Client: The target is a hemerythrin-like domain-containing protein from Bacteroidota: MNNLEWSSTYETGIGKIDNQHKNFLEIITTIQKVEKENSDVKKVMRTINELVKYAQYHFLSEENFMEEINYPEFQLHKQLHYKLIELLNIEKNNLELNQISLSHFLDFAVNWFKNHTVNEDKKIAEFFRAQI

The starting antibody Fv, with heavy (HC) and light (LC) chains each numbered sequentially, is: VH: DVQLQESGPSLVKPSQTLSLTCSVTGDSIANDPWSWIRKFPGNRLEYMGYVFKDDVTGYNPSLKSRISITRDTSKNQYYLDLNSVTTEDTATYYCANRPKRYWGQGTLVTVSA VL: DIVLTQSPATLSVTPGNSVSLSCRASQSVDNALHWYQQKSHESPRLLIKYASTLISGIPSRFSGSGSGTDFTLSINSVETEDFGMYFCQQFESISLTFGGGTKLEIK

Structure prediction before any mutation:
């Protein structure tokens, strides 16, 4: 899973957002480490719960930034955040029910992160750069 | 009725710090990004960086080790510090608020021994 | 950094004639490009945002077109107040860059 490495293609140029994106990927790396150490399911699930809560925190920070810069698509982007958290929780529940593997969940979380960052968060940064 | 005015020394020696002030009247600096842009001899423009709400900053990567942009909302001023200047830093320096399209008149700073 | 190459460097025109100014990017900037005018002893003035959107208060003789790597600023029936420098500026990348400028002067 080399797609866990931070890449300049994920950079928005907004330091706070970029640091939070790096922290999100770091939590995914921690989940892999906990699993490799033969930790029990409870420890793995606690770290997965941390990942979900961090995603919620991160989206709130983005929403606050979008309001501060008067981002015109704020309401649509906020609705996208709600849907993305809903999908992440569905996948977490499927993992808890043994309907998907941990590897499948982690691949989902990485792709979920990349698609949002590349496709949506860069639009926010572009709007801000037009104003600076 | 919004005015931006650059102030500071017109002559700075190499290796010193170039320090400029932008004084803003007619609007508050608290909630917008406020920028520094410079124009070199030969009419080339360079974006230097900004300061924003909560003292968030962003800098041109070519300047990142030498530049600091700060603000004082109680004085309604923001500042440029550029360290370790050389003669290549000779330029007209503008302060700007680009969302509202306000610019200062610019101040020429010459870096010379 | 994304390099913006403006051509020609100098353009001489008789008032009343139309002109086109070119800005070429070293890589795609989509529509993340602004056009500025700077007259002697003045600060830059935004003319066109997002490649083609005319700023309120700018005369309709100005227009912008293009996307990706090739951009054009057009001035129909140049007036004497239009002489000065014209710059394109991209905001696609974190490192905001300007073109080298085109000087529009009287022929």
């Amino acid at each position: 899973m080399n797609n866990l490495e931070w890449s300049s293609t994920y950079e928005t140029g907004i330091g706070k957002i970029d640091n939070q994106h790096k922290n999100f990927l770091e939590i995914i790396t921690t989940i892999q480490k906990v699993e490799k150490e033969n930790s029990d399911v409870k420890k793995v699930m606690r770290t997965i719960n941390e990942l979900v809560k961090y995603a919620q925190y991160h989206f709130l920070s983005e929403e606050n930034f979008m309001e501060e810069i008067n981002y015109p698509e704020f309401q649509l982007h906020k609705q996208l955040h709600y849907k993305l958290i809903e999908l992440l929780n569905i996948e977490k529940n499927n993992l808890e029910l043994n309907q998907i593997s941990l590897s499948h969940f982690l691949d989902f979380a990485v792709n979920w992160f990349k698609n949002h960052t590349v496709n949506e968060d860069k639009k926010i940064a572009e709007f801000f750069r037009a104003q600076i | 009725d919004v005015q931006l005015q650059e102030s500071g020394p017109s002559l700075v020696k190499p290796s010193q710090t170039l320090s400029l002030t932008c004084s803003v009247t007619g609007d508050s600096i608290a909630n917008d990004p406020w920028s520094w842009i410079r124009k070199f001899p030969g009419n080339r423009l360079e974006y230097m960086g900004y300061v924003f709400k909560d003292d968030v900053t962003g800098y041109n990567p070519s300047l990142k080790s030498r530049i600091s942009i700060t603000r004082d909302t109680s004085k309604n001023q923001y500042y440029l510090d550029l360290n370790s200047v050389t003669t290549e830093d000779t330029a007209t320096y503008y302060c700007a608020n680009r969302p509202k399209r306000y610019w200062g008149q610019g101040t020429l700073v010459t870096v010379s021994a | 950094d994304i390099v913006l190459t403006q051509s020609p460097a100098t353009l001489s025109v008789t008032p009343g004639n139309s002109v086109s100014l070119s800005c070429r990017a070293s890589q795609s900037v989509d529509n993340a490009l602004h056009w500025y005018q700077q007259k002697s002893h003045e600060s830059p003035r935004l003319l066109i945002k997002y490649a083609s959107t005319l700023i309120s208060g700018i005369p309709s003789r100005f227009s912008g077109s293009g996307s990706g790597t090739d951009f054009t600023l057009s001035i129909n029936s140049v007036e004497t107040e239009d002489f000065g420098m014209y710059f394109c500026q991209q905001f696609e990348s974190i490192s905001l860059t300007f073109g080298g400028g085109t000087k529009l002067e009287i022929k």

Consultant: All structures and binding effects described here come from computational prediction, not from laboratory measurement.

Client: Tell me whether the variant with HC V56D and HC R98K gains or loses affinity for the target.

Consultant: It gains predicted affinity and becomes the reference, the design that subsequent steps build on and are compared with. HC V56 has no stable partner, whereas the aspartate hydrogen bonds to the backbone of target K16. HC K98, like the arginine, lies against target I132 and bonds to its backbone. The added polar contact is a plausible cause, but the substitutions arrive together.

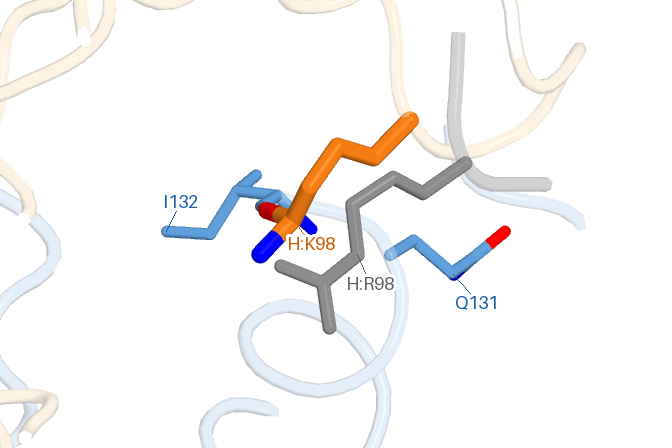
HC R98K beside target Q131 and I132, with the old side chain in gray, the new one in orange and target residues in blue. Only one of the repeated predictions is pictured each time, with dashes for its possible hydrogen bonds; a bond that most other predictions lack is treated as absent in the text.

Client: If HC S35K and HC T57S were adopted, would they be worth keeping for binding purposes?

Consultant: Not especially; predicted binding barely changes, so the reference stands. HC S35 only grazes target I132, while lysine rests against it and hydrogen bonds to its backbone. HC position 57 goes from a glancing contact with target G15 to a bond between backbones, and HC K98 reaches target Q131. The cost of burying a charged lysine may offset these additions.

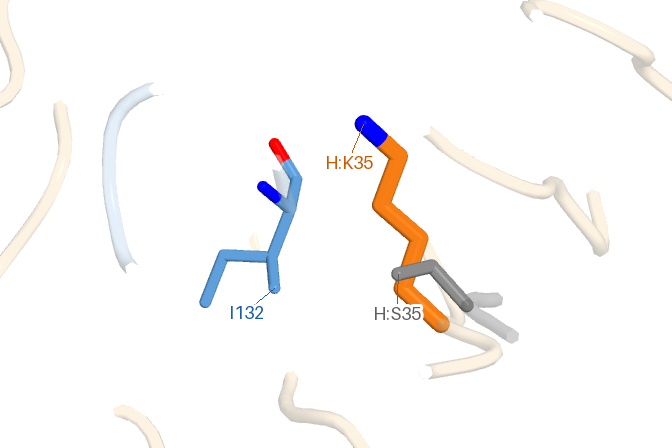
HC S35K beside target I132.

Client: Tell me whether LC Y50G with LC E92D affects how the binder binds the target.

Consultant: It doesn't appear to in the predictions, and neither is kept. Glycine gives up the contact between LC Y50 and target A130. Aspartate at LC 92 retains the backbone hydrogen bond to target R129, but, like glutamate, it puts a negative charge near target E126. Shortening the acid probably leaves that repulsion unresolved.

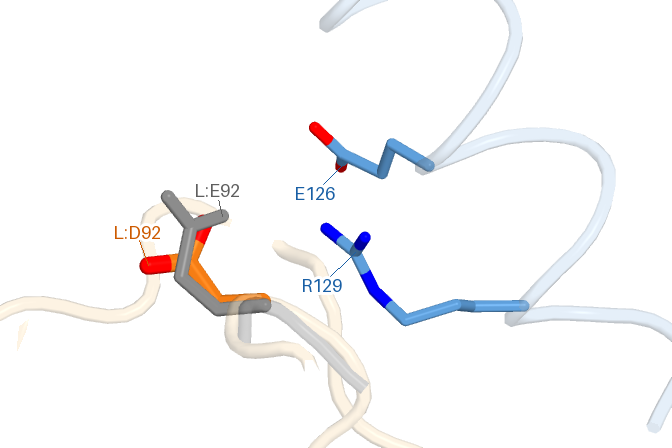
LC E92D beside target E126 and R129.

Client: Is the interaction with the target likely to be reinforced by HC P99K and LC E92K?

Consultant: Yes, the prediction has it greatly reinforced, and this becomes the reference. LC K92 forms a salt bridge with target E126 while keeping its backbone bond to target R129. HC P99 merely leans on target Q131, whereas lysine makes a backbone-to-backbone hydrogen bond with it. Turning repulsion into attraction and freeing the backbone from proline could both help; this step doesn't separate them.

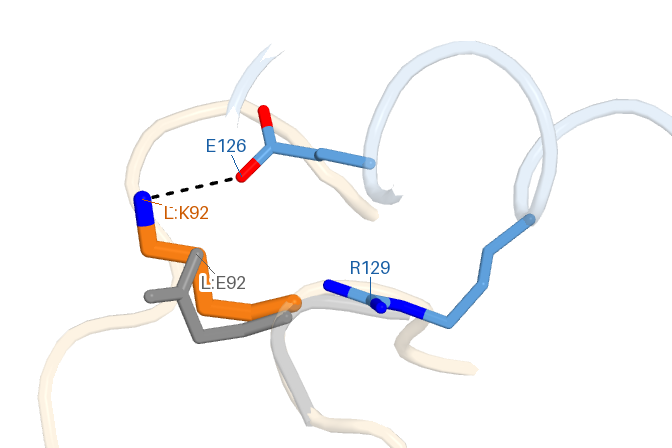
LC E92K beside target E126 and R129.

Client: Does HC Y50I reduce the binder's affinity for the target?

Consultant: Yes, it sharply reduces the computed affinity, so tyrosine stays. Isoleucine still touches target F128 and I132, but HC F52 loses target I69, and HC D54 loses its salt bridge with target K16. I infer that the flat tyrosine ring helps position the surrounding CDR-H2 loop in a way the smaller, branched side chain cannot.

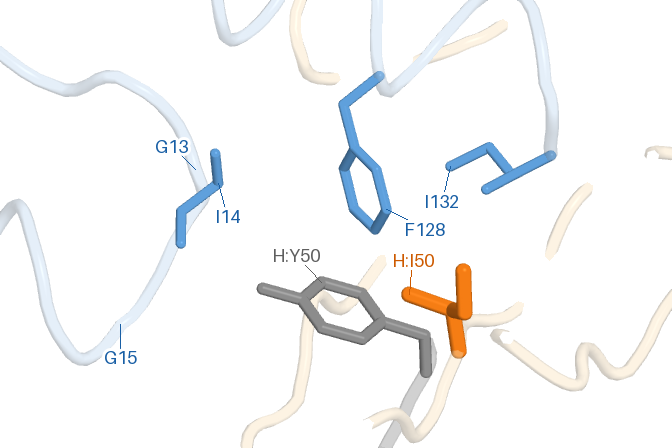
HC Y50I among target G13, I14, G15, F128 and I132.

Client: Tell me whether the HC S35I variant gains or loses affinity.

Consultant: It is predicted to gain affinity, and it is the new reference. Serine and isoleucine both only brush target I132, but LC L96 now settles against that residue. The direct contacts explain little; perhaps a nonpolar side chain here firms up the pocket around the target's isoleucine.

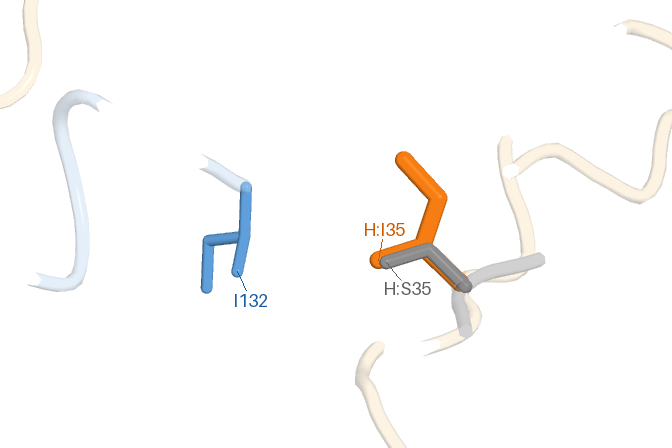
HC S35I beside target I132.

Client: Would HC Y50W and HC K99A be worth keeping for binding purposes?

Consultant: No, modelled binding declines with them. Tryptophan keeps the tyrosine's contacts with target F128 and I132 and adds target I14. HC A99 bonds backbone to backbone with target Q131, which the lysine hardly reaches in the current reference. However, LC L96 loses target I132, and HC D54 sits near the similarly charged target E68. The larger ring may displace its neighbours, though the alanine could also contribute.

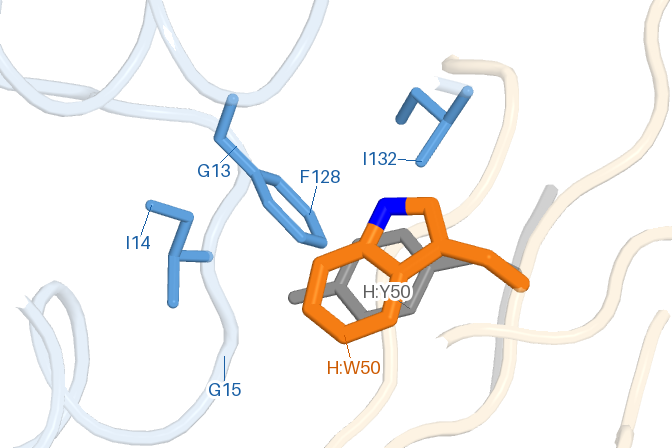
HC Y50W among target G13, I14, G15, F128 and I132.

Client: Tell me whether HC N31R with HC K98R affects binding.

Consultant: It doesn't appear to in the model, so the reference is unchanged. HC position 31 only skims target E68 with either side chain. At HC 98, arginine lies along target I132 and hydrogen bonds to its backbone just as lysine does, suggesting that either long, positive side chain can serve.

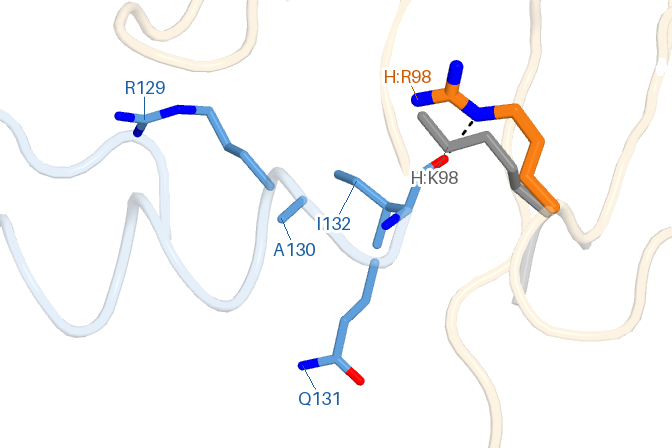
HC K98R beside target R129, A130, Q131 and I132.

Client: Is the interaction likely to be reinforced by LC F91Q?

Consultant: No, it is predicted to be undermined, and phenylalanine stays. The ring lies across target E126, R129 and A130; glutamine trades that for hydrogen bonds to the backbone of target R129 and I132. HC K99 and HC K100 pick up contacts with target Q131 and I132, respectively. Farther away, HC F52 loses target E68, HC D54 its bridge to target K16, and HC D56 its bond to target G15. The broad aromatic surface seems to seat the antibody better than the new polar contacts do.

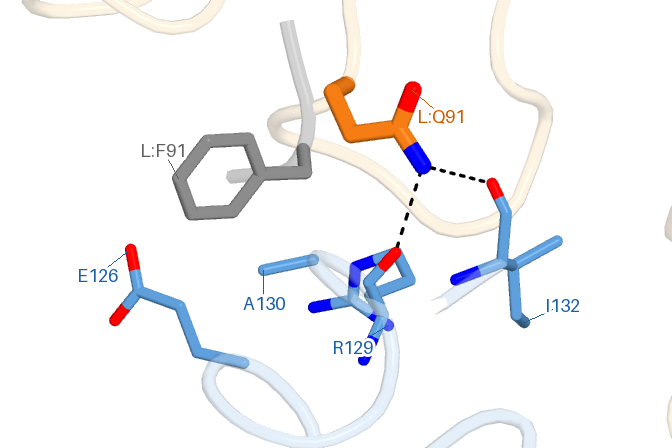
LC F91Q beside target E126, R129, A130 and I132.

Client: Do HC K98F and LC S93N reduce the binder's affinity?

Consultant: Yes, they reduce the predicted affinity and are dropped. HC K98 both rests on target I132 and bonds to its backbone, while phenylalanine, whose ring has no hydrogen bond donor, scarcely touches it. LC position 93 keeps its backbone bond to target R129 either way. That points toward the lost lysine, without isolating it.

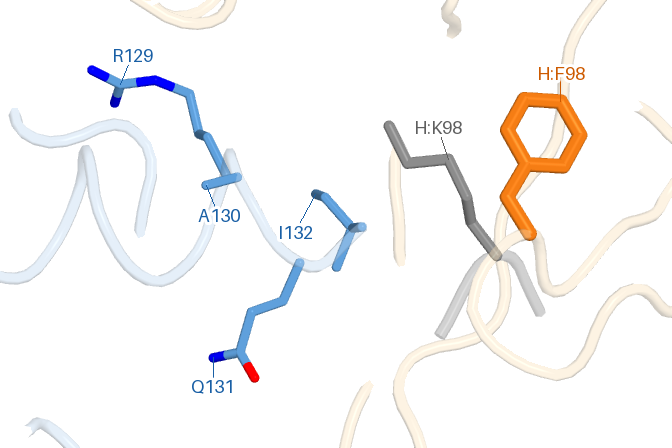
HC K98F beside target R129, A130, Q131 and I132.

Client: Tell me whether the variant with HC P33F and HC D54T gains or loses affinity.

Consultant: It loses affinity in the prediction, so the reference holds. Phenylalanine keeps the proline's contacts with target F128 and I132 and extends to target F65 and I69. Yet HC Y50 loses target I132, and HC F52 loses target I69 and F128, as if the new ring crowds them out. Threonine also forfeits the salt bridge from HC D54 to target K16 and finds no lasting partner. Either substitution could be responsible.

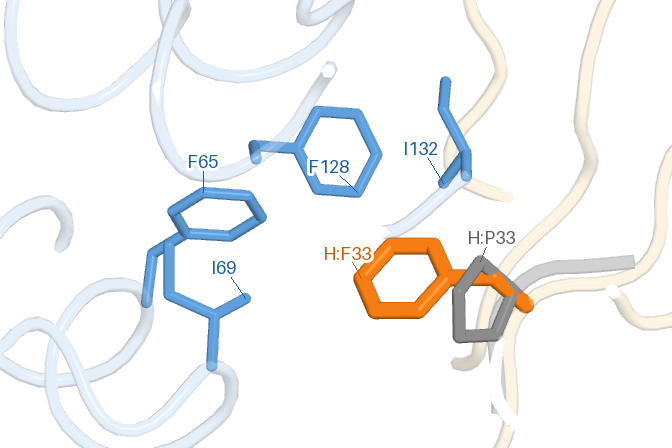
HC P33F among target F65, I69, F128 and I132.

Client: If HC N31R were adopted alone, would it be worth keeping?

Consultant: Not especially; expected binding barely changes, and it is left out. Asparagine makes only fleeting contact with target E68, and this time arginine forms a salt bridge with it. Such a pair may gain little over leaving both charges in water. This result also suggests that HC K98R is close to neutral in the earlier pairing.

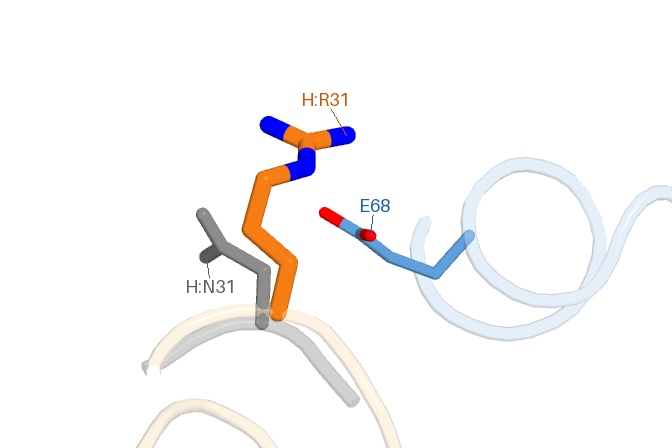
HC N31R beside target E68.

Client: Tell me whether HC Y50L with LC H34L affects how the binder binds.

Consultant: It seems to: predicted binding weakens greatly, and neither is carried forward. HC L50 still meets target F128 and I132, but HC Y47 loses target I132, and HC F52 loses target E68 and I69. LC H34 touches target A130 and hydrogen bonds to its backbone, while leucine does neither. The heavy chain losses resemble those with HC Y50I, though the missing histidine may add to the damage.

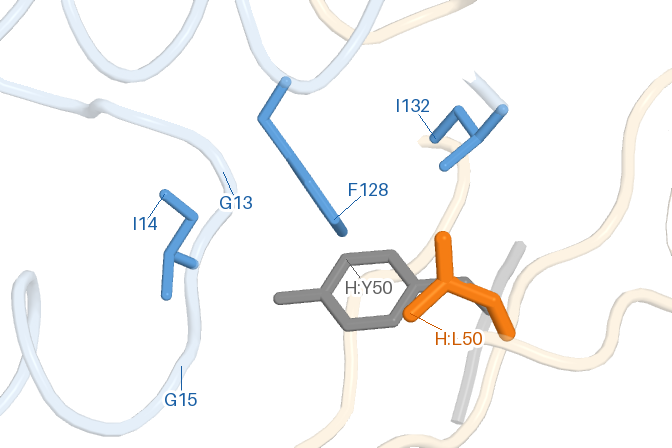
HC Y50L among target G13, I14, G15, F128 and I132.

Client: Is the interaction likely to be reinforced by HC Y50R and HC T57D?

Consultant: No, likely undermined according to the model, so the reference remains. Arginine preserves the contacts with target F128 and I132 and adds a hydrogen bond to the backbone of target G13, and HC K99 meets target Q131. But HC D57 lacks the threonine's backbone bond with target G15, HC D56 loses its bonds to target G15 and K16, and the bridge from HC D54 to target K16 disappears. Either the arginine or another acid in this already acidic loop may be shifting it.

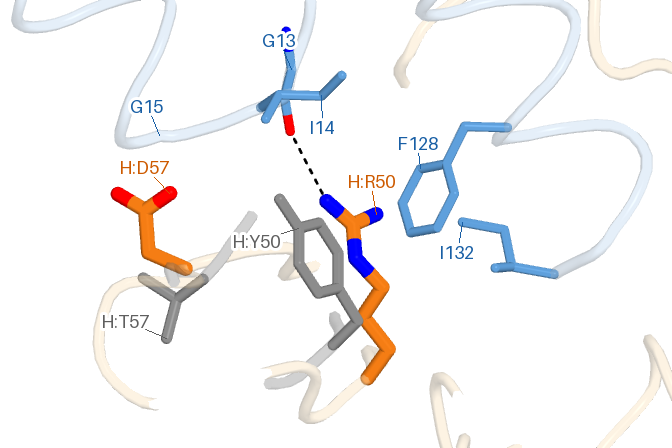
HC Y50R and HC T57D among target G13, I14, G15, F128 and I132.

Client: Do HC Y50V and HC K98M reduce the binder's affinity?

Consultant: Yes, computed affinity falls, and both are set aside. Valine touches target I132 but no longer reaches target F128. Methionine stays against target I132 without the lysine's hydrogen bond. HC F52 exchanges target E68 and I69 for target I14, HC D54 trades its salt bridge with target K16 for a backbone hydrogen bond, and HC K64 approaches the likewise positive target K22. The interface appears to rearrange, and neither substitution can be singled out.

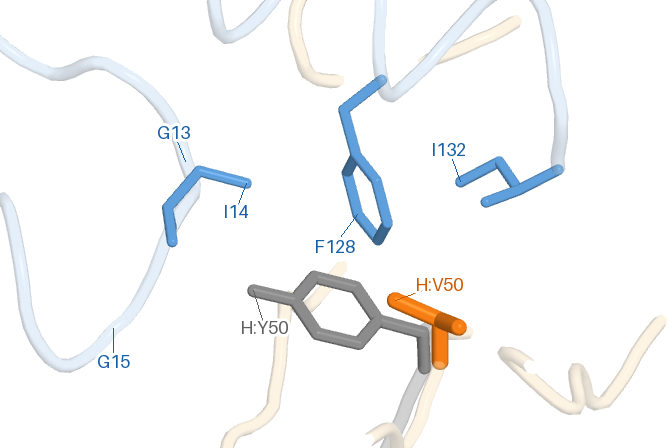
HC Y50V among target G13, I14, G15, F128 and I132.

Client: Which design comes out best overall?

Consultant: The one carrying HC S35I, HC V56D, HC R98K, HC P99K and LC E92K. It is predicted to bind far better than the start, and its interface is modelled with confidence. Its sequence is: VH: DVQLQESGPSLVKPSQTLSLTCSVTGDSIANDPWIWIRKFPGNRLEYMGYVFKDDDTGYNPSLKSRISITRDTSKNQYYLDLNSVTTEDTATYYCANKKKRYWGQGTLVTVSA VL: DIVLTQSPATLSVTPGNSVSLSCRASQSVDNALHWYQQKSHESPRLLIKYASTLISGIPSRFSGSGSGTDFTLSINSVETEDFGMYFCQQFKSISLTFGGGTKLEIK

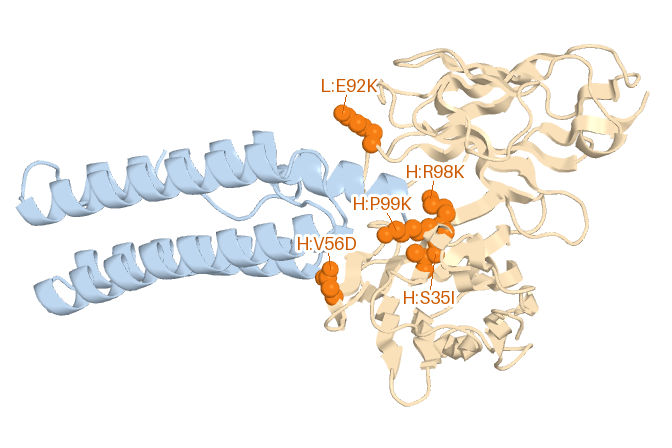
The whole final complex, with the target in pale blue, the binder in pale orange and side chains that differ from the start as orange spheres.

Client: What does this target want from a binder?

Consultant: The predictions favor a closely fitted nonpolar surface over target F65, I69, F128 and I132, supplied by HC P33, HC Y47, HC Y50, HC F52 and LC L96, with isoleucine nearby at HC 35. They also favor an aromatic ring at LC 91, across target E126, R129 and A130.

Around that core, the favored design matches charges: LC K92 with target E126, HC K53 with target E68, and HC D54 with target K16. It also hydrogen bonds to the target's backbone, using HC D56 at target G15 and K16, HC T57 at target G15, LC H34 at target A130, and HC K98 at target I132, where arginine seems to do as well.

The predictions argue against replacing HC Y50 or making LC 91 a glutamine. On the weaker evidence of paired substitutions, they also discourage a nonpolar residue at HC 98, a bulky ring at HC 33 and an acid facing target E126. An added contact is not enough in itself, especially when established ones are lost elsewhere.